Student: The target is a Rhodospirillales toxin of the RelE/ParE family (type II toxin-antitoxin system), or one domain of it: MRITFSPAAQTDLEEIGDAIASDNPSRAISFIQEIRQHCDAIVTAPRAAPERNDLAPGLRMLVHGNYLIFYRILDREIRIERVLHGARNILALLG

The starting binder is a nanobody, numbered sequentially along its chain: DVQLQESGGGSVQAGGSLTLSCTASGLTNNFNAMGWYRQAPGKERELIATILGSDIPAYKDSVQGRFIITRDNTGDNTKSTVTLQMNRLKPEDTAVYYCNTRDLFTGVQTWGQGTRVTVSS

Co-folded model of the target and the binder:
Amino acid sequence: MRITFSPAAQTDLEEIGDAIASDNPSRAISFIQEIRQHCDAIVTAPRAAPERNDLAPGLRMLVHGNYLIFYRILDREIRIERVLHGARNILALLG
Amino acid sequence: DVQLQESGGGSVQAGGSLTLSCTASGLTNNFNAMGWYRQAPGKERELIATILGSDIPAYKDSVQGRFIITRDNTGDNTKSTVTLQMNRLKPEDTAVYYCNTRDLFTGVQTWGQGTRVTVSS
């Protein structure tokens, strides 16, 4: 079982890192590493995070600080679908 | 194909309230953001409120605390209705309000035709 990031999730991480890097480049690097490490830990208990079947079948939501990590368990992979800042930055990411 | 049906809007005195409604049909999932943009005369269209699922809303600072977005989804994830309760309306809220959906897997957007809101002093 391996962790993969969807194209949209990769873009999410880049935007998060860029936003932090404008003020603190080394924190941008360390914060993105923290998110990646949290995602890697999913393999130890893939079904522990709450299901969000109300959004999509098999979708799960993991919380990392002010961010929401959405993932699905697929054949031989755990795919991170999106990494979204909670209520505050959904507007920035969407708009 | 996603289709949007908007309702609500109209004219109101400053301090009043209005409710906008938008129903999306033809959805394949509810992993989408639904909400409203608005465009005042001579200004750019701006995102003012959005909601993911039924429990993850977000608001532009200028409407925070005055506007409330809520969302009801069908159990089969094919239809969704969002409601924007607009309270303590101000003349600067005068605009055409556009319902929008954005699928969060694909990024595909669908736009409503727009609903005019006029707030008089």

How does it sit?

Tutor: In CDR1, binder Asn30 and Phe31 hold the target loop at Leu55. CDR2 meets target Phe70, Leu68 and Ala87, and its Asp55 forms a salt bridge with target Arg52. CDR3 spans target Ala56, Arg82 and Leu94, while framework Leu47 rests on the helix carrying Leu91 and Leu94. All structures and outcomes here are computed predictions, plausible but unverified by measurement. Each variant is compared with the template, the best design so far.

Student: In CDR3, Leu104 hydrogen-bonds through its backbone to target Arg82, and Phe105 lies against target Ala56, Leu59, Arg72 and Glu81. Say we introduce p.Leu104Trp/p.Phe105Trp. Gain, loss or no real change?

Tutor: A large predicted loss, with no reliable placement on the target. Two indole rings may be too bulky here, though neither can be blamed individually.

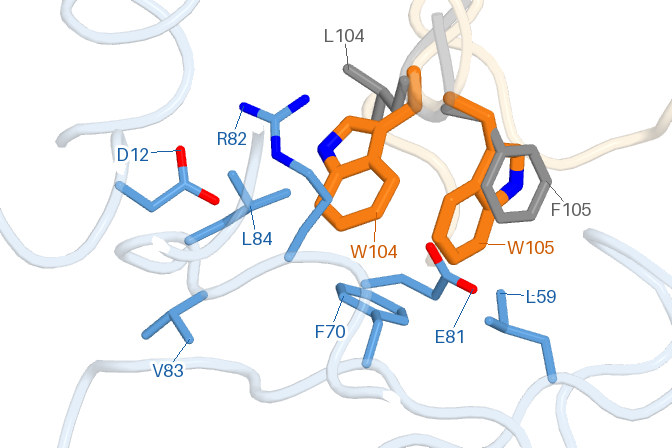
p.Leu104Trp/p.Phe105Trp on the template's pose near target Leu59, Glu81 and Arg82, with old side chains gray, new ones orange and target residues blue. The close-ups each come from a single predicted structure, whose polar contacts are dashed; the description keeps to bonds found in a majority of the models.

Student: Asn30 touches target Leu55 and shares a backbone hydrogen bond with it. If the template acquires p.Asn30Arg/p.Phe105Arg, also replacing that CDR3 ring, which way does binding move?

Tutor: Sharply downward in the prediction, and the docking becomes uncertain. Arg105 would put a positive charge beside target Leu59 and Arg72, a plausible cause, but the two mutations are not separated.

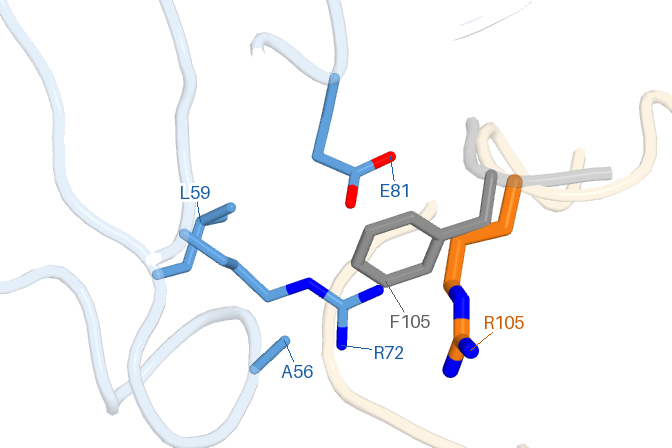
p.Phe105Arg on the template's pose, with target Ala56, Leu59, Arg72 and Glu81.

Student: Ala58 in CDR2 nestles against target Ala87 and Leu91. What is your verdict on p.Ala58Ser?

Tutor: Neutral; predicted binding is flat, so the template stays. The hydroxyl bonds to the backbone of target Ala87, perhaps just offsetting the lost nonpolar contact.

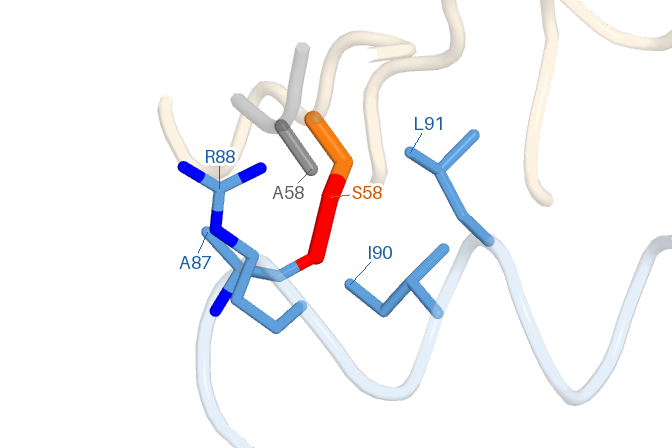
p.Ala58Ser beside target Ala87, Arg88 and Leu91.

Student: Ser54 in CDR2 has no lasting contact with the target. Does p.Ser54Thr bring a gain, a loss or neither?

Tutor: A predicted gain, and this becomes the template. Thr54 makes no steady contact either, although binder Leu104 now leans on target Arg82. The branched side chain might steady CDR2, but the local contacts offer no explanation.

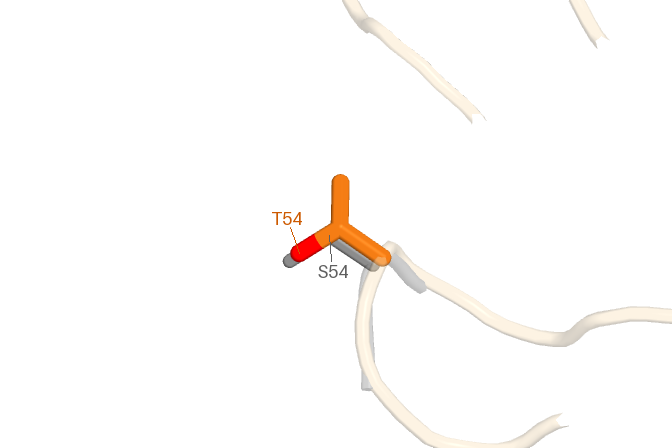
p.Ser54Thr, with no target residue close enough to draw.

Student: Ile56 in CDR2 now only grazes target Arg52, Met61, Leu68 and Phe70. Where would p.Ile56Lys take binding?

Tutor: Downward, most likely. Lys56 reaches target Leu68 and binder Asn77 bonds to the backbone of target Asn53, but binder Leu52 loses target Phe70. A positive charge probably suits this largely greasy patch poorly, especially near Arg52.

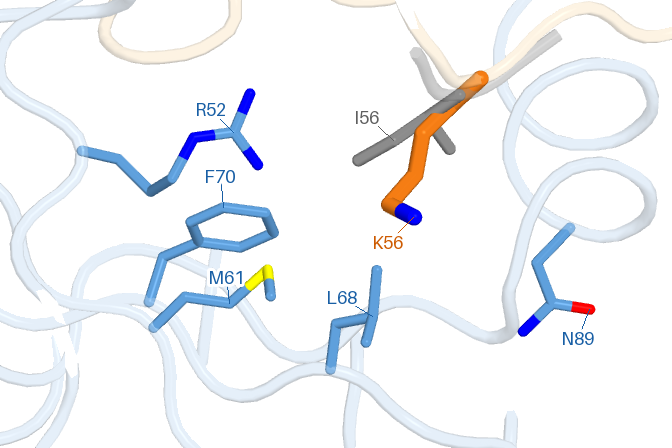
p.Ile56Lys among target Arg52, Met61, Leu68 and Phe70.

Student: Back to Asn30, resting on target Leu55. How would you judge p.Asn30Thr?

Tutor: Very unfavourable for predicted binding. Thr30 keeps the backbone bond and adds hydrogen bonds to the backbone of target Asp54 and Leu55, yet it no longer packs against Leu55. That packing may be worth more than the extra bonds.

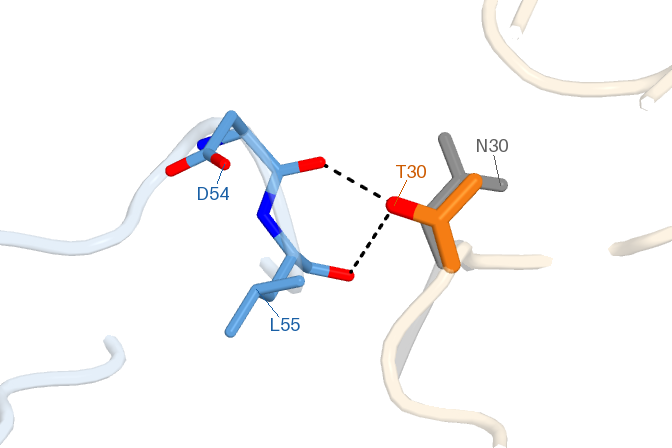
p.Asn30Thr beside target Asp54 and Leu55.

Student: Binder Asp55 pairs with target Arg52, and Ile56 brushes the patch around target Leu68. Gain or loss with p.Asp55Tyr/p.Ile56Arg?

Tutor: A heavy predicted loss, leaving no trustworthy pose. The pair removes the salt bridge's acid and brings a positive charge near Arg52; either could be responsible.

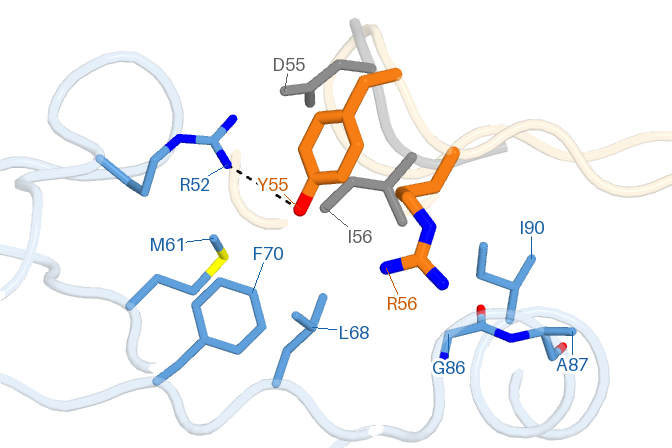
p.Asp55Tyr/p.Ile56Arg with target Arg52, Leu68, Phe70 and Ile90.

Student: In CDR1, Asn29 skims target Leu55 and Ala56, while Asn30 holds Leu55. Which direction for p.Asn29His/p.Asn30Arg?

Tutor: Upward, by prediction, so both enter the template. His29 settles against target Ala56, and Arg30 keeps both the backbone bond and the packing on Leu55. The ring and the long side chain may cover this loop better, though the credit cannot be divided. Arginine's acceptability here also points to Arg105 as the earlier problem.

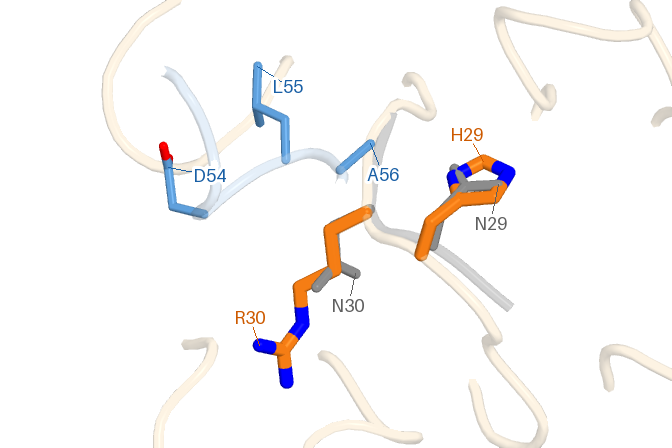
p.Asn29His/p.Asn30Arg along target Asp54, Leu55 and Ala56.

Student: Arg102 in CDR3 lies against target Leu94 and hydrogen-bonds to its backbone. Your verdict on p.Arg102Ser?

Tutor: Strongly unfavourable; predicted binding drops and no dependable pose remains. Serine is presumably too short both to cover Leu94 and to reach its backbone.

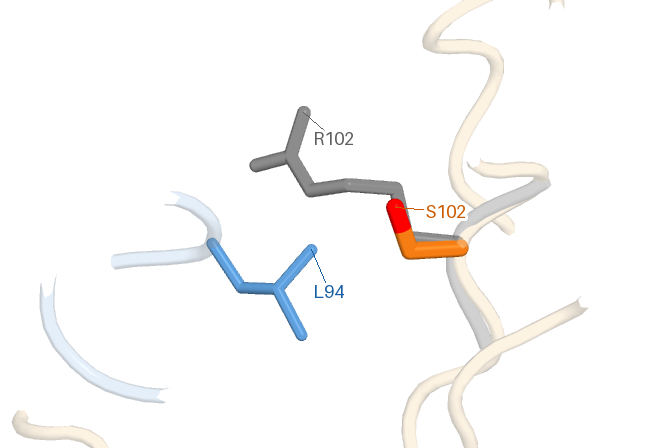
p.Arg102Ser on the template's pose, with target Leu94.

Student: Ile56 currently sits on target Leu68, and its neighbour Pro57 just brushes target Ala87. Suppose we make p.Ile56Thr/p.Pro57Leu. Gain, loss or no change?

Tutor: A predicted loss. The binder shifts: its Leu57 and Asp55 meet target Ile90, while Thr56 only skims Ala87 and Ile90. Binder Tyr37, Leu47 and Leu52 lose their holds on target Leu94, Leu91 and Phe70, respectively. The new contacts apparently cannot repay those losses.

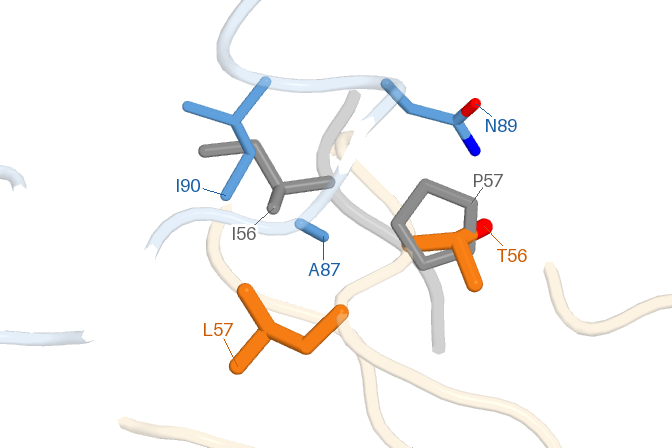
p.Ile56Thr/p.Pro57Leu near target Ala87, Asn89 and Ile90, with the old binder laid onto the new pose.

Student: Phe31 in CDR1 bonds backbone to backbone with target Leu55 and fits against Leu55, Leu59, Phe70 and Arg82. Which way does p.Phe31Met move binding?

Tutor: Far downward in the prediction. Met31 keeps those contacts except Arg82, but binder Phe105 loses target Leu59 and Arg72, and binder Leu52 loses target Ile90. The rigid ring seems to support its neighbours in a way a flexible chain cannot.

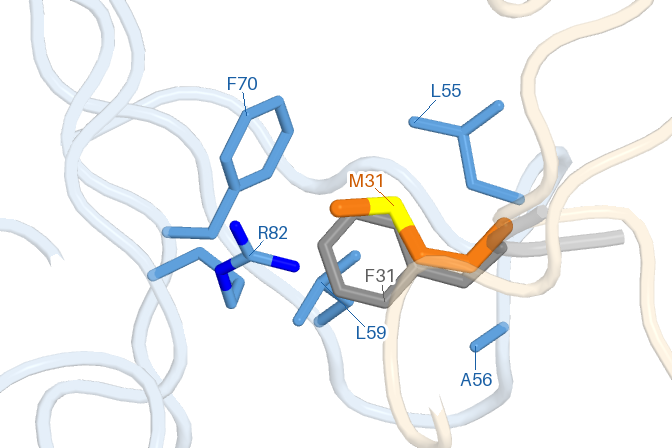
p.Phe31Met among target Leu55, Leu59, Phe70 and Arg82.

Student: With Ile56 on target Leu68, and Ala58 on target Ala87 and Leu91, how do you rate p.Ile56Leu/p.Ala58Ser?

Tutor: Favourable; predicted binding rises, and the template takes both. Leu56 still contacts target Leu68, and Ser58 bonds to the backbone of both Ala87 and Arg88, although binder Tyr37 loses its bond to target Leu94. Ser58 alone was neutral in an earlier template, so leucine's shape may help, by itself or by positioning the serine.

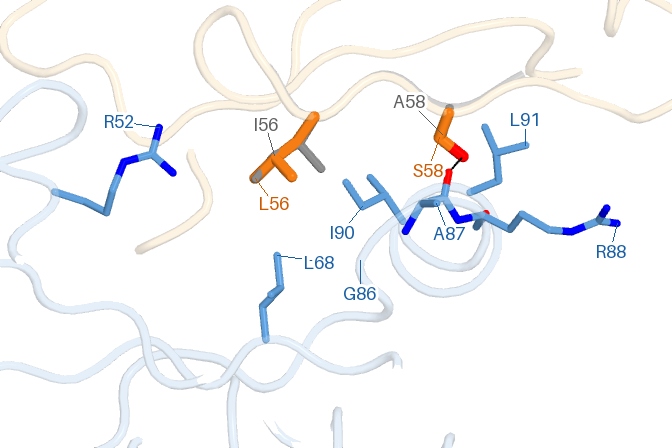
p.Ile56Leu/p.Ala58Ser with target Leu68, Ala87, Arg88 and Leu91.

Student: Phe31 fills the space by target Leu59 and Phe70, and Leu56 covers target Leu68. Would p.Phe31Thr/p.Leu56Gln be a gain or a loss?

Tutor: A large predicted loss, without a convincing pose. Both mutations put polar groups on nonpolar surfaces, and either might be enough.

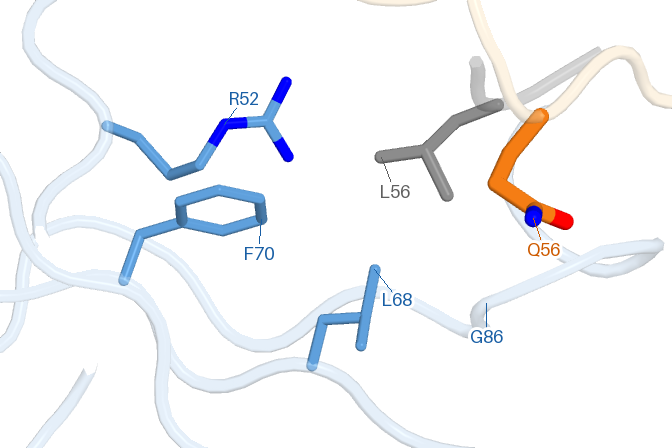
p.Leu56Gln on the template's pose, with target Arg52, Leu68 and Phe70.

Student: Arg102 holds target Leu94, and Leu104's backbone bonds to target Arg82. Where does binding go with p.Arg102Val/p.Leu104Met?

Tutor: Steeply downward, most likely, and the placement is unresolved. Valine's side chain cannot donate the hydrogen bond to Leu94, which fits the serine result, but Met104 may contribute too.

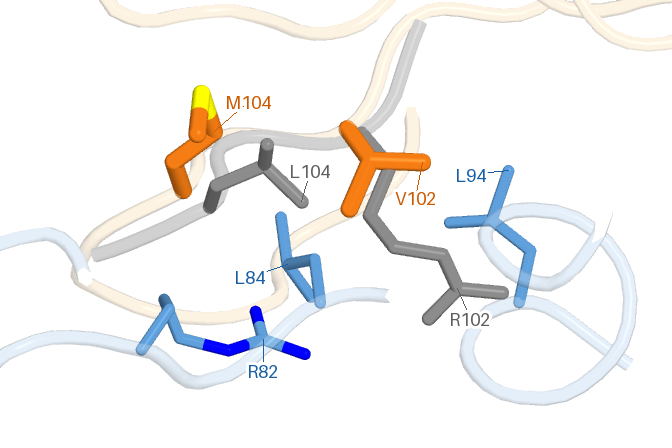
p.Arg102Val/p.Leu104Met on the template's pose, with target Arg82, Leu84 and Leu94.

Student: Take Leu56, on target Leu68, together with Arg102, on target Leu94. What verdict for p.Leu56Ile/p.Arg102Glu?

Tutor: Highly unfavourable by prediction, with no credible docking. Earlier templates carried Ile56, so suspicion falls mainly on Glu102, whose carboxylate cannot donate a hydrogen bond to a backbone carbonyl.

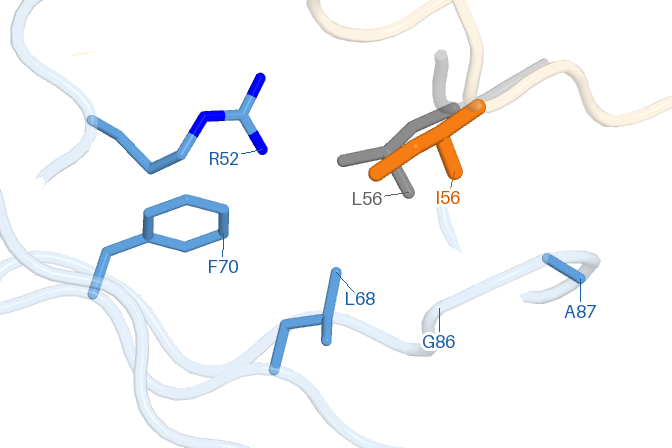
p.Leu56Ile on the template's pose, with target Arg52, Leu68 and Phe70.

Student: Phe31 reaches from target Leu55 to Arg82, and Ser58 bonds to the backbone of target Ala87 and Arg88. Gain, loss or neither for p.Phe31Leu/p.Ser58Thr?

Tutor: A severe predicted loss, and the pose is unreliable. Leucine lacks the ring's flat face, and threonine's extra methyl could crowd the target loop. Their shares are unknown.

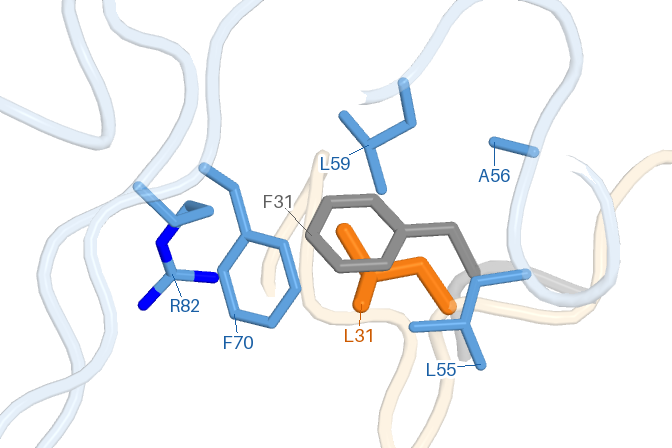
p.Phe31Leu among target Leu55, Leu59, Phe70 and Arg82.

Student: Pro57 makes only glancing contact with target Ala87. In which direction would p.Pro57Phe move binding?

Tutor: Downward, as modelled. Phe57 merely brushes target Ile90, and binder Asp55 ends up near the like-charged target Asp54. Proline may hold CDR2 in shape, which would also fit the variant with Leu57.

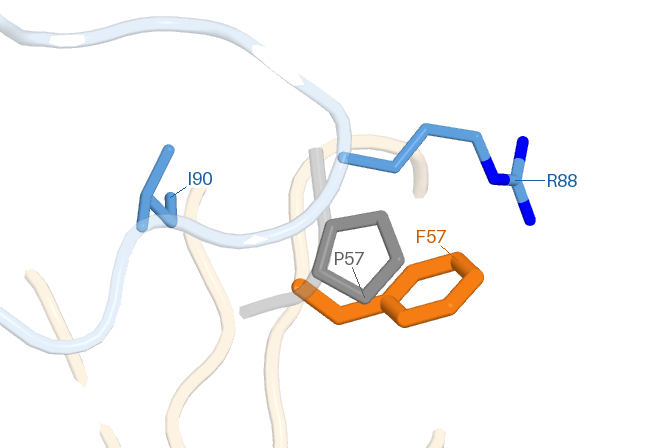
p.Pro57Phe near target Arg88 and Ile90.

Student: With Phe31 against target Leu59 and Phe70, and Leu104 bonded to target Arg82, how would you judge p.Phe31Ile/p.Leu104Met?

Tutor: Very unfavourable; predicted binding falls and no clear pose emerges. Every variant lacking the Phe31 ring fares badly, making Ile31 a likely cause, although Met104 never appears alone.

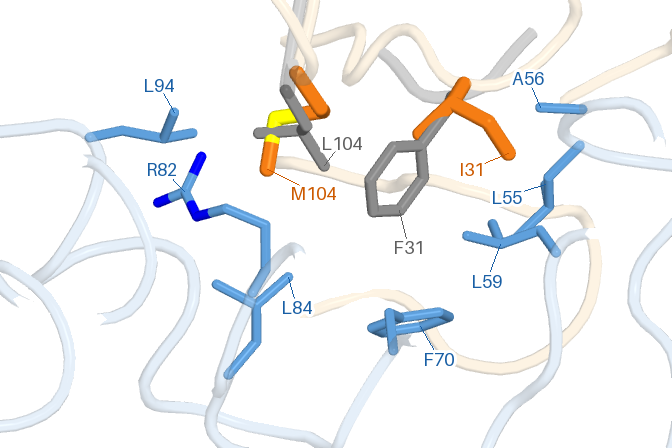
p.Phe31Ile/p.Leu104Met on the template's pose, with target Leu55, Leu59, Phe70 and Arg82.

Student: Which design comes out best overall?

Tutor: The one carrying p.Asn29His/p.Asn30Arg/p.Ser54Thr/p.Ile56Leu/p.Ala58Ser, predicted to bind far better than the start and with a confidently modelled interface: DVQLQESGGGSVQAGGSLTLSCTASGLTHRFNAMGWYRQAPGKERELIATILGTDLPSYKDSVQGRFIITRDNTGDNTKSTVTLQMNRLKPEDTAVYYCNTRDLFTGVQTWGQGTRVTVSS

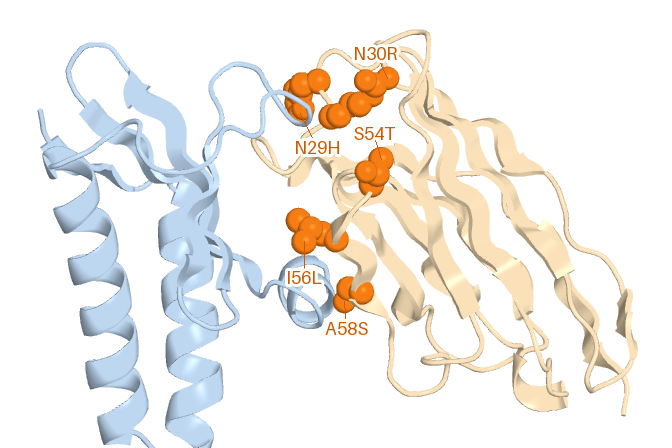
The whole final complex, target pale blue and binder pale orange, with side chains that differ from the start as orange spheres.

Student: What does this target want from a binder?

Tutor: The predictions favor an aromatic Phe31 against target Leu55, Leu59, Phe70 and Arg82, and a long hydrogen-bond donor, Arg102, at target Leu94. Single mutations support both. Binder position 30 should pack on target Leu55 while keeping its backbone bond, with arginine doing best alongside His29. Leu104, Phe105 and the salt bridge from binder Asp55 to target Arg52 also look worth keeping, though they change only in combination with other mutations.

In CDR2, the predictions prefer Thr54, a nonpolar Leu56 on target Leu68, Pro57, and a small Ser58 bonding to the target backbone. They argue against charged or polar residues at 56, large replacements for Pro57, threonine at 30, and any mutation that gives up the ring at 31 or the arginine at 102.